# Fitting a nanobody to an NTF2 fold immunity protein

An exposed protein sheet poses a chemical problem: a binder must cover its nonpolar side chains without stranding nearby charges and backbone groups away from water. On this target, an NTF2 fold immunity protein from Microbulbifer, the site combined largely nonpolar strands and loops with a charged helix.

Target sequence: MTTTIALLLLVSAPSFASECNRELAKEVGIKAIKSKFPNEHKEHKPFAVAADKQFWFVVPAVVGKYSRGGGAPEAVIEKKSCRVVRVSLAK

Starting nanobody: QVQLQESGGGLVQAGGSLRLSCAASGSSSDFPVMGWYRQAPGKQRELVAAIIDDSITVYANSVKGRFTISRDNAANTVYLQMNSLKPEDTAVYYCNVQELKRGALYYDYWGQGTQVTVSS

A model of the two together, with the target as the first chain:
């Protein structure tokens, strides 16, 4: 008599897919800016989030009309995937 | 295009309170940065408070502990609760909001100003 082994194919742990909301996009974008442009990250704090229909944009918040020096960093995050699709210095 | 309507200024005795409101209309854009500035006669316009997104607040040292900035995103409205008012708080208070666009483009919008007068 052959013993039947039940193959349990539980594909994966439950996915904790976080919604790509404003707060997650800000965190992801700031980390990407810090990684690619550490000096501009330091010089341009704090950051704010802007949006269009498909993207989040993480950019410096300009408060008190200070010049912060250097090019302003920007991270672009796709809302659908929460992937960083661009990190650049803006004019 | 963007219209700012300030309200809540007036005359108040020292130690009193006022609440300023500023509603933004005329655009479907979010305003990631909203704030209040003030200008007394013969002085430069100075930052009073700003709120960045829903969480980061910035205050002038002279108002910390007395003033509280907040916002209602559904109404595109920013508030300034001013407590323990002093004669030195007498100024025209201006609402400021920023649209931020792709490419780190900034568009500032300013209200007409509301007078706050604190009598001793």
């Amino acid at each position: 008599m052959t013993t039947t082994i039940a193959l349990l194919l539980l594909v994966s742990a439950p996915s904790f897919a976080s919604e790509c909301n404003r707060e997650l996009a800000k965190e992801v974008g700031i980390k990407a800016i810090k990684s690619k442009f550490p000096n501009e990250h330091k010089e341009h704090k704090p950051f704010a989030v802007a949006a269009d229909k498909q993207f989040w944009f993480v950019v410096p918040a300009v408060v008190g009309k200070y010049s912060r020096g250097g090019g302003a960093p920007e991270a672009v995050i796709e809302k659908k995937s929460c992937r960083v699709v661009r990190v650049s210095l803006a004019k | 295009q963007v219209q700012l309507q300030e309200s809540g200024g007036g005359l108040v005795q020292a130690g009193g309170s006022l609440r300023l409101s500023c509603a933004a209309s005329g655009s479907s854009s979010d305003f990631p940065v909203m704030g209040w500035y003030r200008q007394a006669p013969g002085k430069q316009r100075e930052l009073v408070a700003a709120i960045i997104d829903d969480s980061i607040t910035v205050y002038a040292n002279s108002v910390k502990g007395r003033f509280t900035i907040s916002r209602d995103n559904a109404a595109n409205t920013v508030y300034l609760q001013m407590n323990s008012l002093k004669p030195e708080d007498t100024a025209v208070y201006y609402c400021n909001v920023q649209e931020l666009k792709r490419g780190a483009l900034y568009y500032d919008y300013w209200g007409q100003g509301t007078q706050v007068t604190v009598s001793s």

All structures and binding changes here were computed, not measured. Numbering is sequential along each chain and follows no antibody convention. Each trial made replacements in the best design so far, called the baseline.

## Trial 1: P32R

P32R replaced a CDR1 proline that grazed target A48 and V49. Predicted affinity worsened sharply. No reliable pose emerged, perhaps because the loop needed proline's rigidity or compactness.

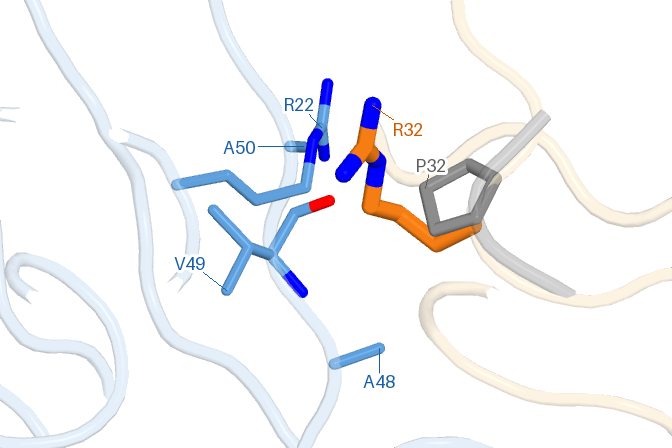
P32R overlaid on the baseline pose near target R22, A48, V49 and A50, with the old side chain gray, the new orange and the target blue. These views use one predicted model apiece and draw its polar contacts as dashes; a bond that most other predictions lack is treated as absent in the text.

## Trial 2: P32F, I52W and A104Y

Besides P32, this trial changed binder I52, which rested against target P46, A48, A61 and V63, and A104, which skimmed target V59, A72, E74 and A90. With these replacements, the binder ranked far below the baseline in predicted binding. Its placement was uncertain, and any of the added rings could have crowded the interface.

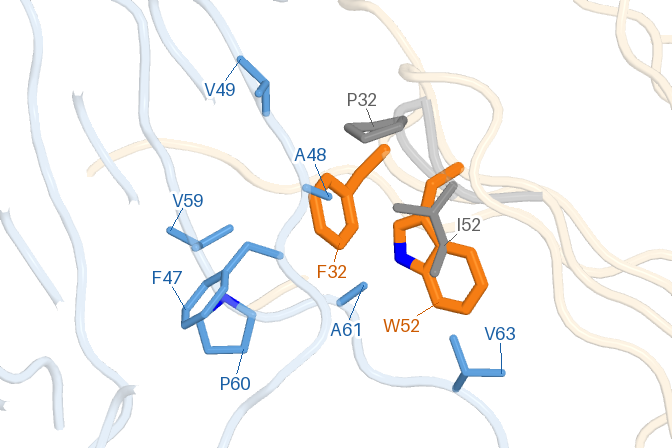
I52W and P32F overlaid on the baseline pose near target A48, V49, A61 and V63.

## Trial 3: P32G, I56L and A104I

The lightly engaged binder P32 and A104 changed alongside I56, which contacted target P46. The computed verdict was a large loss. No dependable pose remained; glycine may have loosened CDR1, but its effect was not isolated.

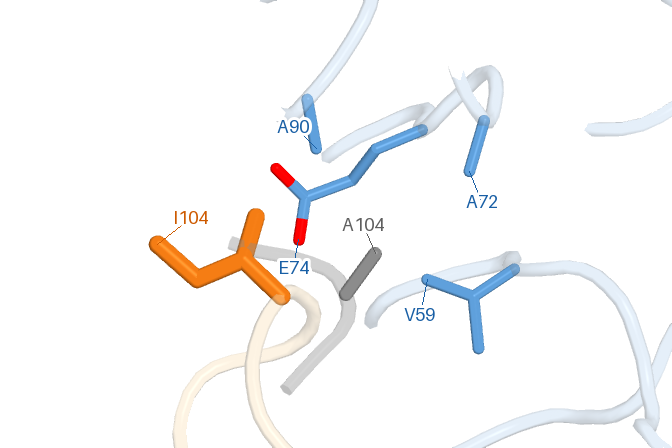
A104I overlaid on the baseline pose near target V59, A72, E74 and A90.

## Trial 4: R102S and Y106W

In CDR3, R102 formed a salt bridge with target D52 and leaned on F57, while Y106 hydrogen-bonded to the target's P60 backbone and touched V62. With both replaced, the binder was expected to underperform the baseline badly. The pose became uncertain, possibly because either set of contacts was disrupted.

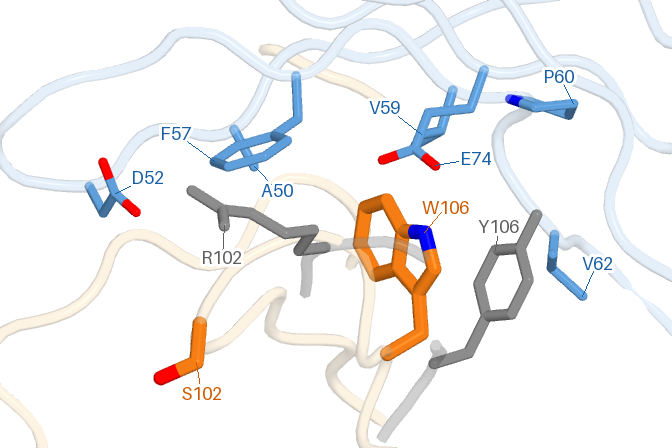
Y106W and R102S near target D52, F57, P60 and V62.

## Trial 5: L100P and R102D

Binder L100 lay against target V59, and R102 paired with target D52. These replacements amounted to a severe predicted downgrade, without a trustworthy pose. Proline may have distorted CDR3, or aspartate may have repelled target D52.

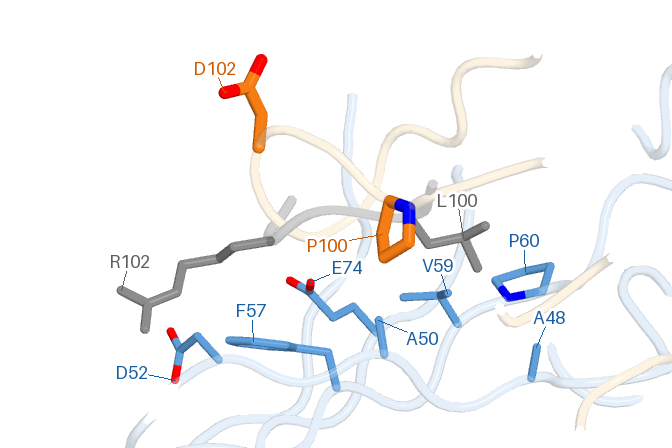
L100P and R102D overlaid on the baseline pose near target D52, F57 and V59.

## Trial 6: S55D

S55, in CDR2, only brushed target K26. All told, the S55D variant was predicted to bind more strongly. The aspartate formed a salt bridge with K26, and binder L100 gained contact with target A48. That lysine already paired with binder D53 and apparently welcomed another carboxylate. S55D entered the baseline.

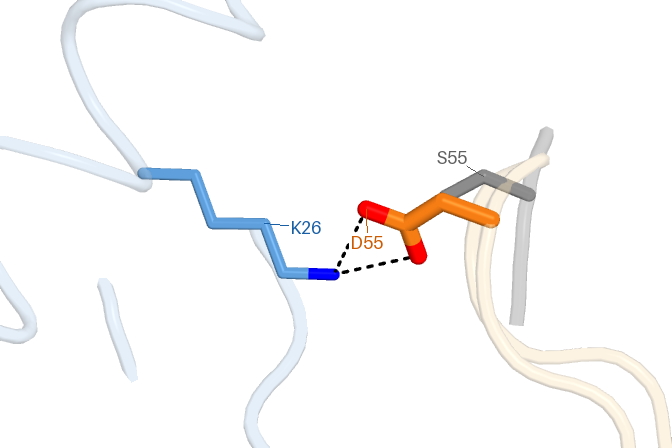
S55D beside target K26.

## Trial 7: L100R

Binder L100 now touched target A48 and V59. With arginine there, modelled affinity fell steeply. No convincing pose emerged, suggesting that this design could not accommodate a charge in place of leucine's nonpolar contacts.

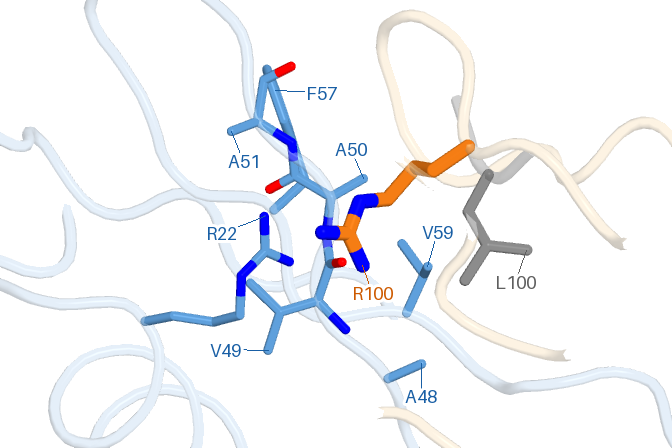
L100R overlaid on the baseline pose near target A48, A50, F57 and V59.

## Trial 8: V33W, A50V and L100V

Binder V33 contacted target A61, binder A50 met target V63, and L100 covered target A48 and V59. Predictions placed the variant far below the baseline. Its pose was unresolved; crowding at 33 or 50, or shorter reach at 100, could have contributed.

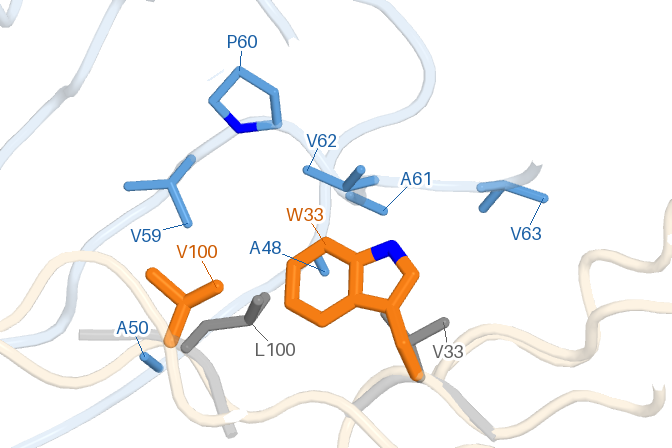
V33W and L100V overlaid on the baseline pose near target A48, V59 and A61.

## Trial 9: D55Y

Binder D55 held a salt bridge to target K26. The predicted verdict on D55Y was a heavy loss. Tyrosine instead lay against target E23 and hydrogen-bonded to it, apparently a poor exchange for the charge pair.

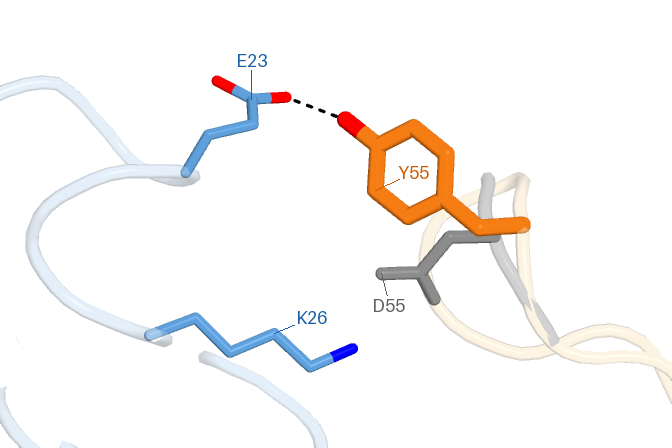
D55Y near target E23 and K26.

## Trial 10: V58I and E99Q

Neither V58 in CDR2 nor E99 in CDR3 touched the target consistently. With both replacements included, the binder was expected to outbind the baseline. I58 reached target V63, while Q99 still lacked a steady partner. Added nonpolar contact, removal of a negative charge, or both may have helped. Both replacements were carried forward.

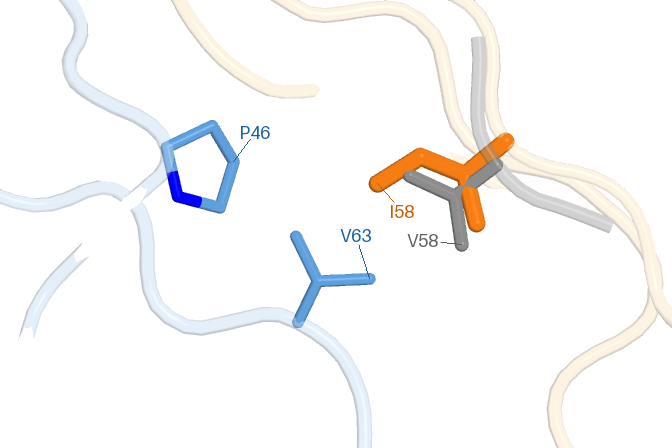
V58I near target P46 and V63.

## Trial 11: L100R, K101R and L105M

Within CDR3, L100 covered target A48 and V59, K101 grazed target E74, and L105 had no lasting contact. The combination was a major downgrade in predicted binding. No reliable pose resulted, echoing L100R alone, although the other replacements could also have mattered.

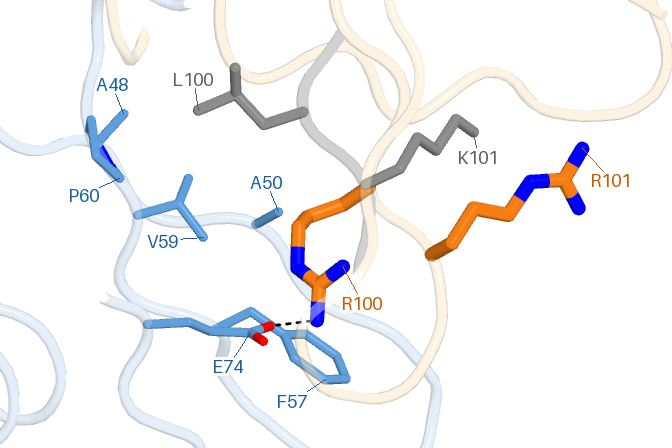
L100R and K101R near target A48, F57, V59 and E74.

## Trial 12: L100R

The binder leucine against target A48 and V59 was again replaced alone, now with I58 and Q99 present. Overall, this variant was predicted to bind far more weakly. Its placement was uncertain, so the updated baseline apparently did not accommodate arginine either.

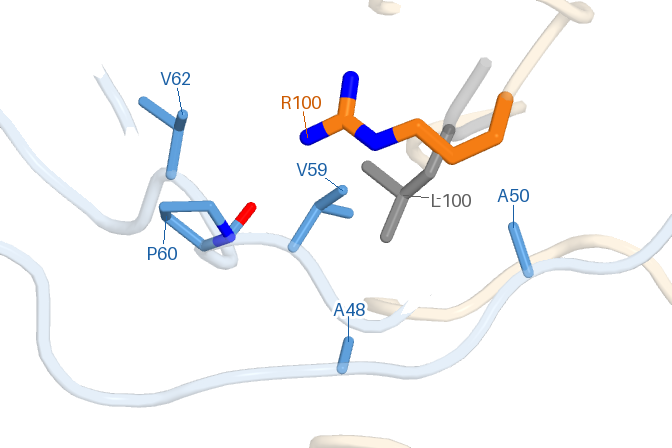
L100R overlaid on the baseline pose near target A48, A50 and V59.

## Trial 13: Q98K

Q98, in CDR3, touched target V62 and hydrogen-bonded to its backbone. Predicted affinity was roughly maintained with Q98K. Lysine kept both interactions, plausibly because it too is a long hydrogen-bond donor. The baseline retained glutamine.

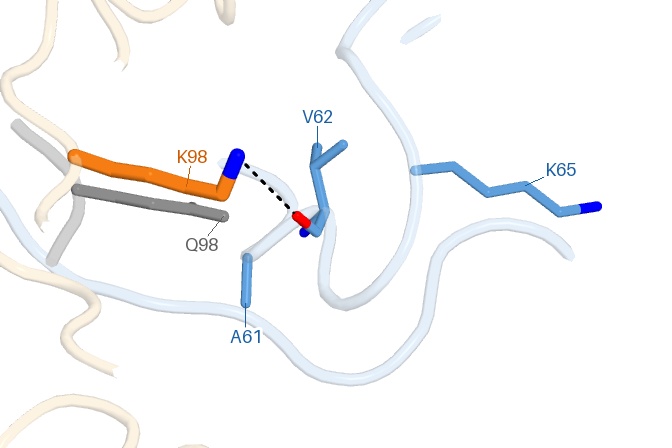
Q98K near target A61, V62 and K65.

## Trial 14: S29L, Q98K and L100R

S29 in CDR1 had no steady contact, binder Q98 engaged target V62, and L100 covered target A48 and V59. With all three replacements, the binder ranked above the baseline in predicted binding, and all were kept.

R100 lay against target A50 and F57 and formed a salt bridge with E74. K98 touched target V62 without the hydrogen bond, and L29 found no regular partner. Binder D30 gained a hydrogen bond to the target's A51 backbone, while P32 and D53 gained packing against target A50 and V49, respectively. Binder R102 lost its contact with target F57 and its proximity to the like-charged R86, and G103 lost its backbone hydrogen bond to target E74.

Since Q98K alone had been neutral and L100R alone harmful, the gain probably reflected a joint rearrangement. The contacts did not explain what L29 contributed.

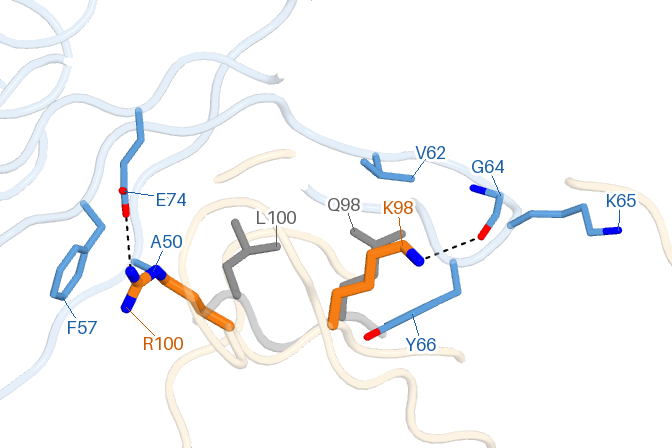
L100R and Q98K near target A50, F57, V62 and E74.

## Trial 15: I52E and G103A

Binder I52 covered target P46, A48 and A61, while G103 skimmed target V59, E74 and A90. The computed verdict was a large loss, with no credible pose. Burying a carboxylate on a nonpolar patch was a plausible cause, though alanine might also have strained CDR3.

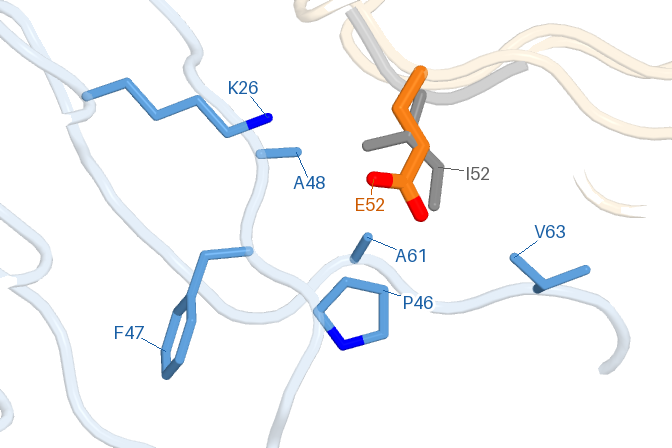
I52E overlaid on the baseline pose near target P46, A48 and A61.

## Trial 16: D30S, I52W and D55E

Binder D30 engaged target R22 and the A51 backbone, I52 occupied the nonpolar patch, and D55 paired with target K26. Carrying these replacements, the binder was expected to fall far short of the baseline. The pose was unresolved, leaving lost charge, added bulk and altered reach as possible causes.

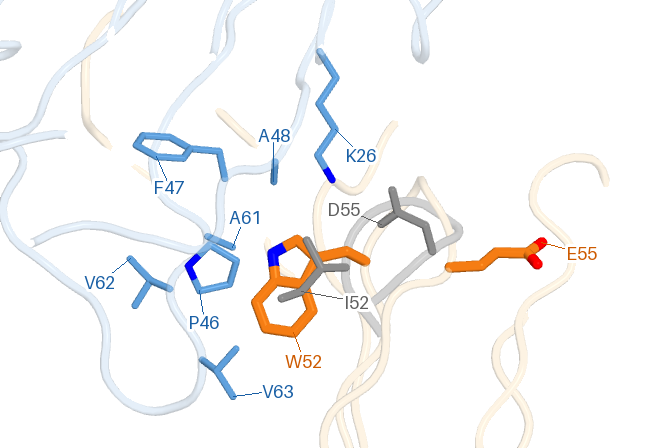
I52W and D55E overlaid on the baseline pose near target K26, P46, A48 and A61.

## Trial 17: K98E

Binder K98 rested against target V62. Reversing its charge was a steep predicted downgrade, and no dependable pose remained. Given that glutamine and lysine were tolerated, negative charge seemed unwelcome here, though the contacts did not show why.

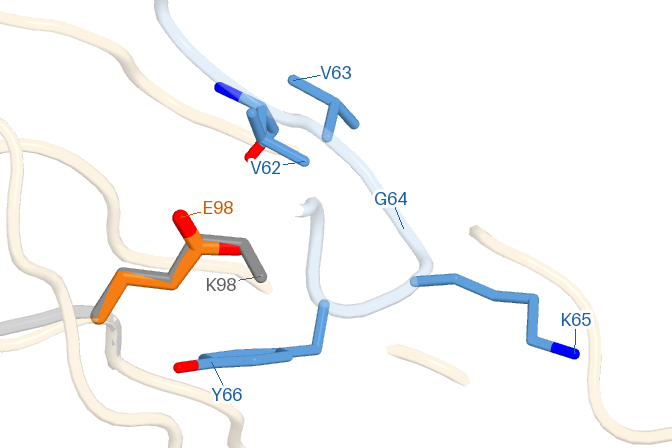
K98E overlaid on the baseline pose near target V62, G64 and K65.

## Trial 18: V33I and L105Y

Binder V33 sat against target A61, and L105 brushed target K91. All told, the variant was predicted to bind much more weakly. The pose shifted, with I33 meeting target F55 and V76 and Y105 lacking steady contact. Either larger side chain may have disturbed the original fit.

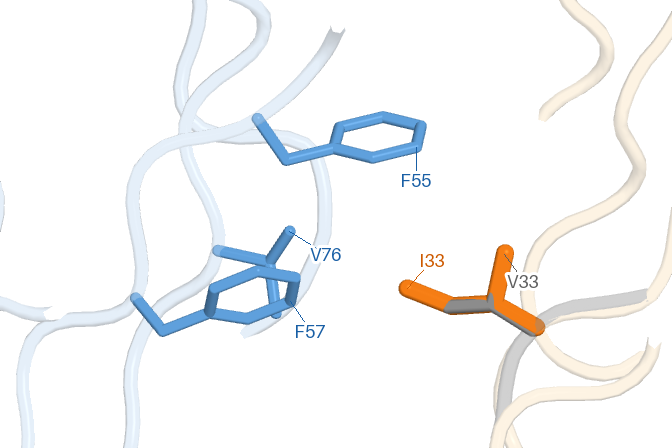
V33I near target F55, F57 and V76, with the old binder overlaid on the new pose.

## What this target wants from a binder

The best design came from trial 14 and carried S29L, S55D, V58I, Q98K, E99Q and L100R. It was predicted to bind far better than the start, with a confidently modelled interface.

Final nanobody: QVQLQESGGGLVQAGGSLRLSCAASGSSLDFPVMGWYRQAPGKQRELVAAIIDDDITIYANSVKGRFTISRDNAANTVYLQMNSLKPEDTAVYYCNVKQRKRGALYYDYWGQGTQVTVSS

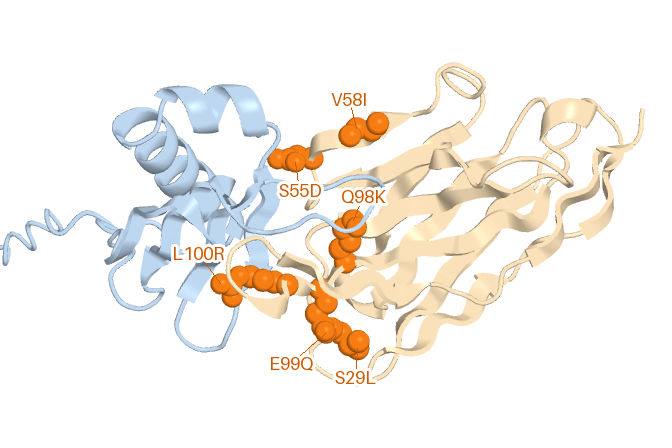
The final complex, with the target pale blue, the binder pale orange and side chains differing from the start as orange spheres.

The predictions favored modestly sized nonpolar side chains over the sheet and adjoining loops: binder P32 on target V49 and A50, V33 on A61, I52 on P46, A48 and A61, and A104 on V59. Binder L47, A50 and I58 gathered around target V63.

Around that core, they favored complementary charges, with binder D30 facing target R22, and D53 and D55 facing K26. Binder D30, D53 and Y106 also hydrogen-bonded to the target's backbone, and position 98 accepted glutamine or lysine beside target V62. Binder R100 paired with target E74, but was favored only together with L29 and K98.

The predictions argued against arginine at binder position 32, tyrosine at 55, glutamate at 98 and L100R alone. Extra bulk at 33 or 52 and negative charge at 52 or 102 also looked risky, although those warnings came only from combined replacements.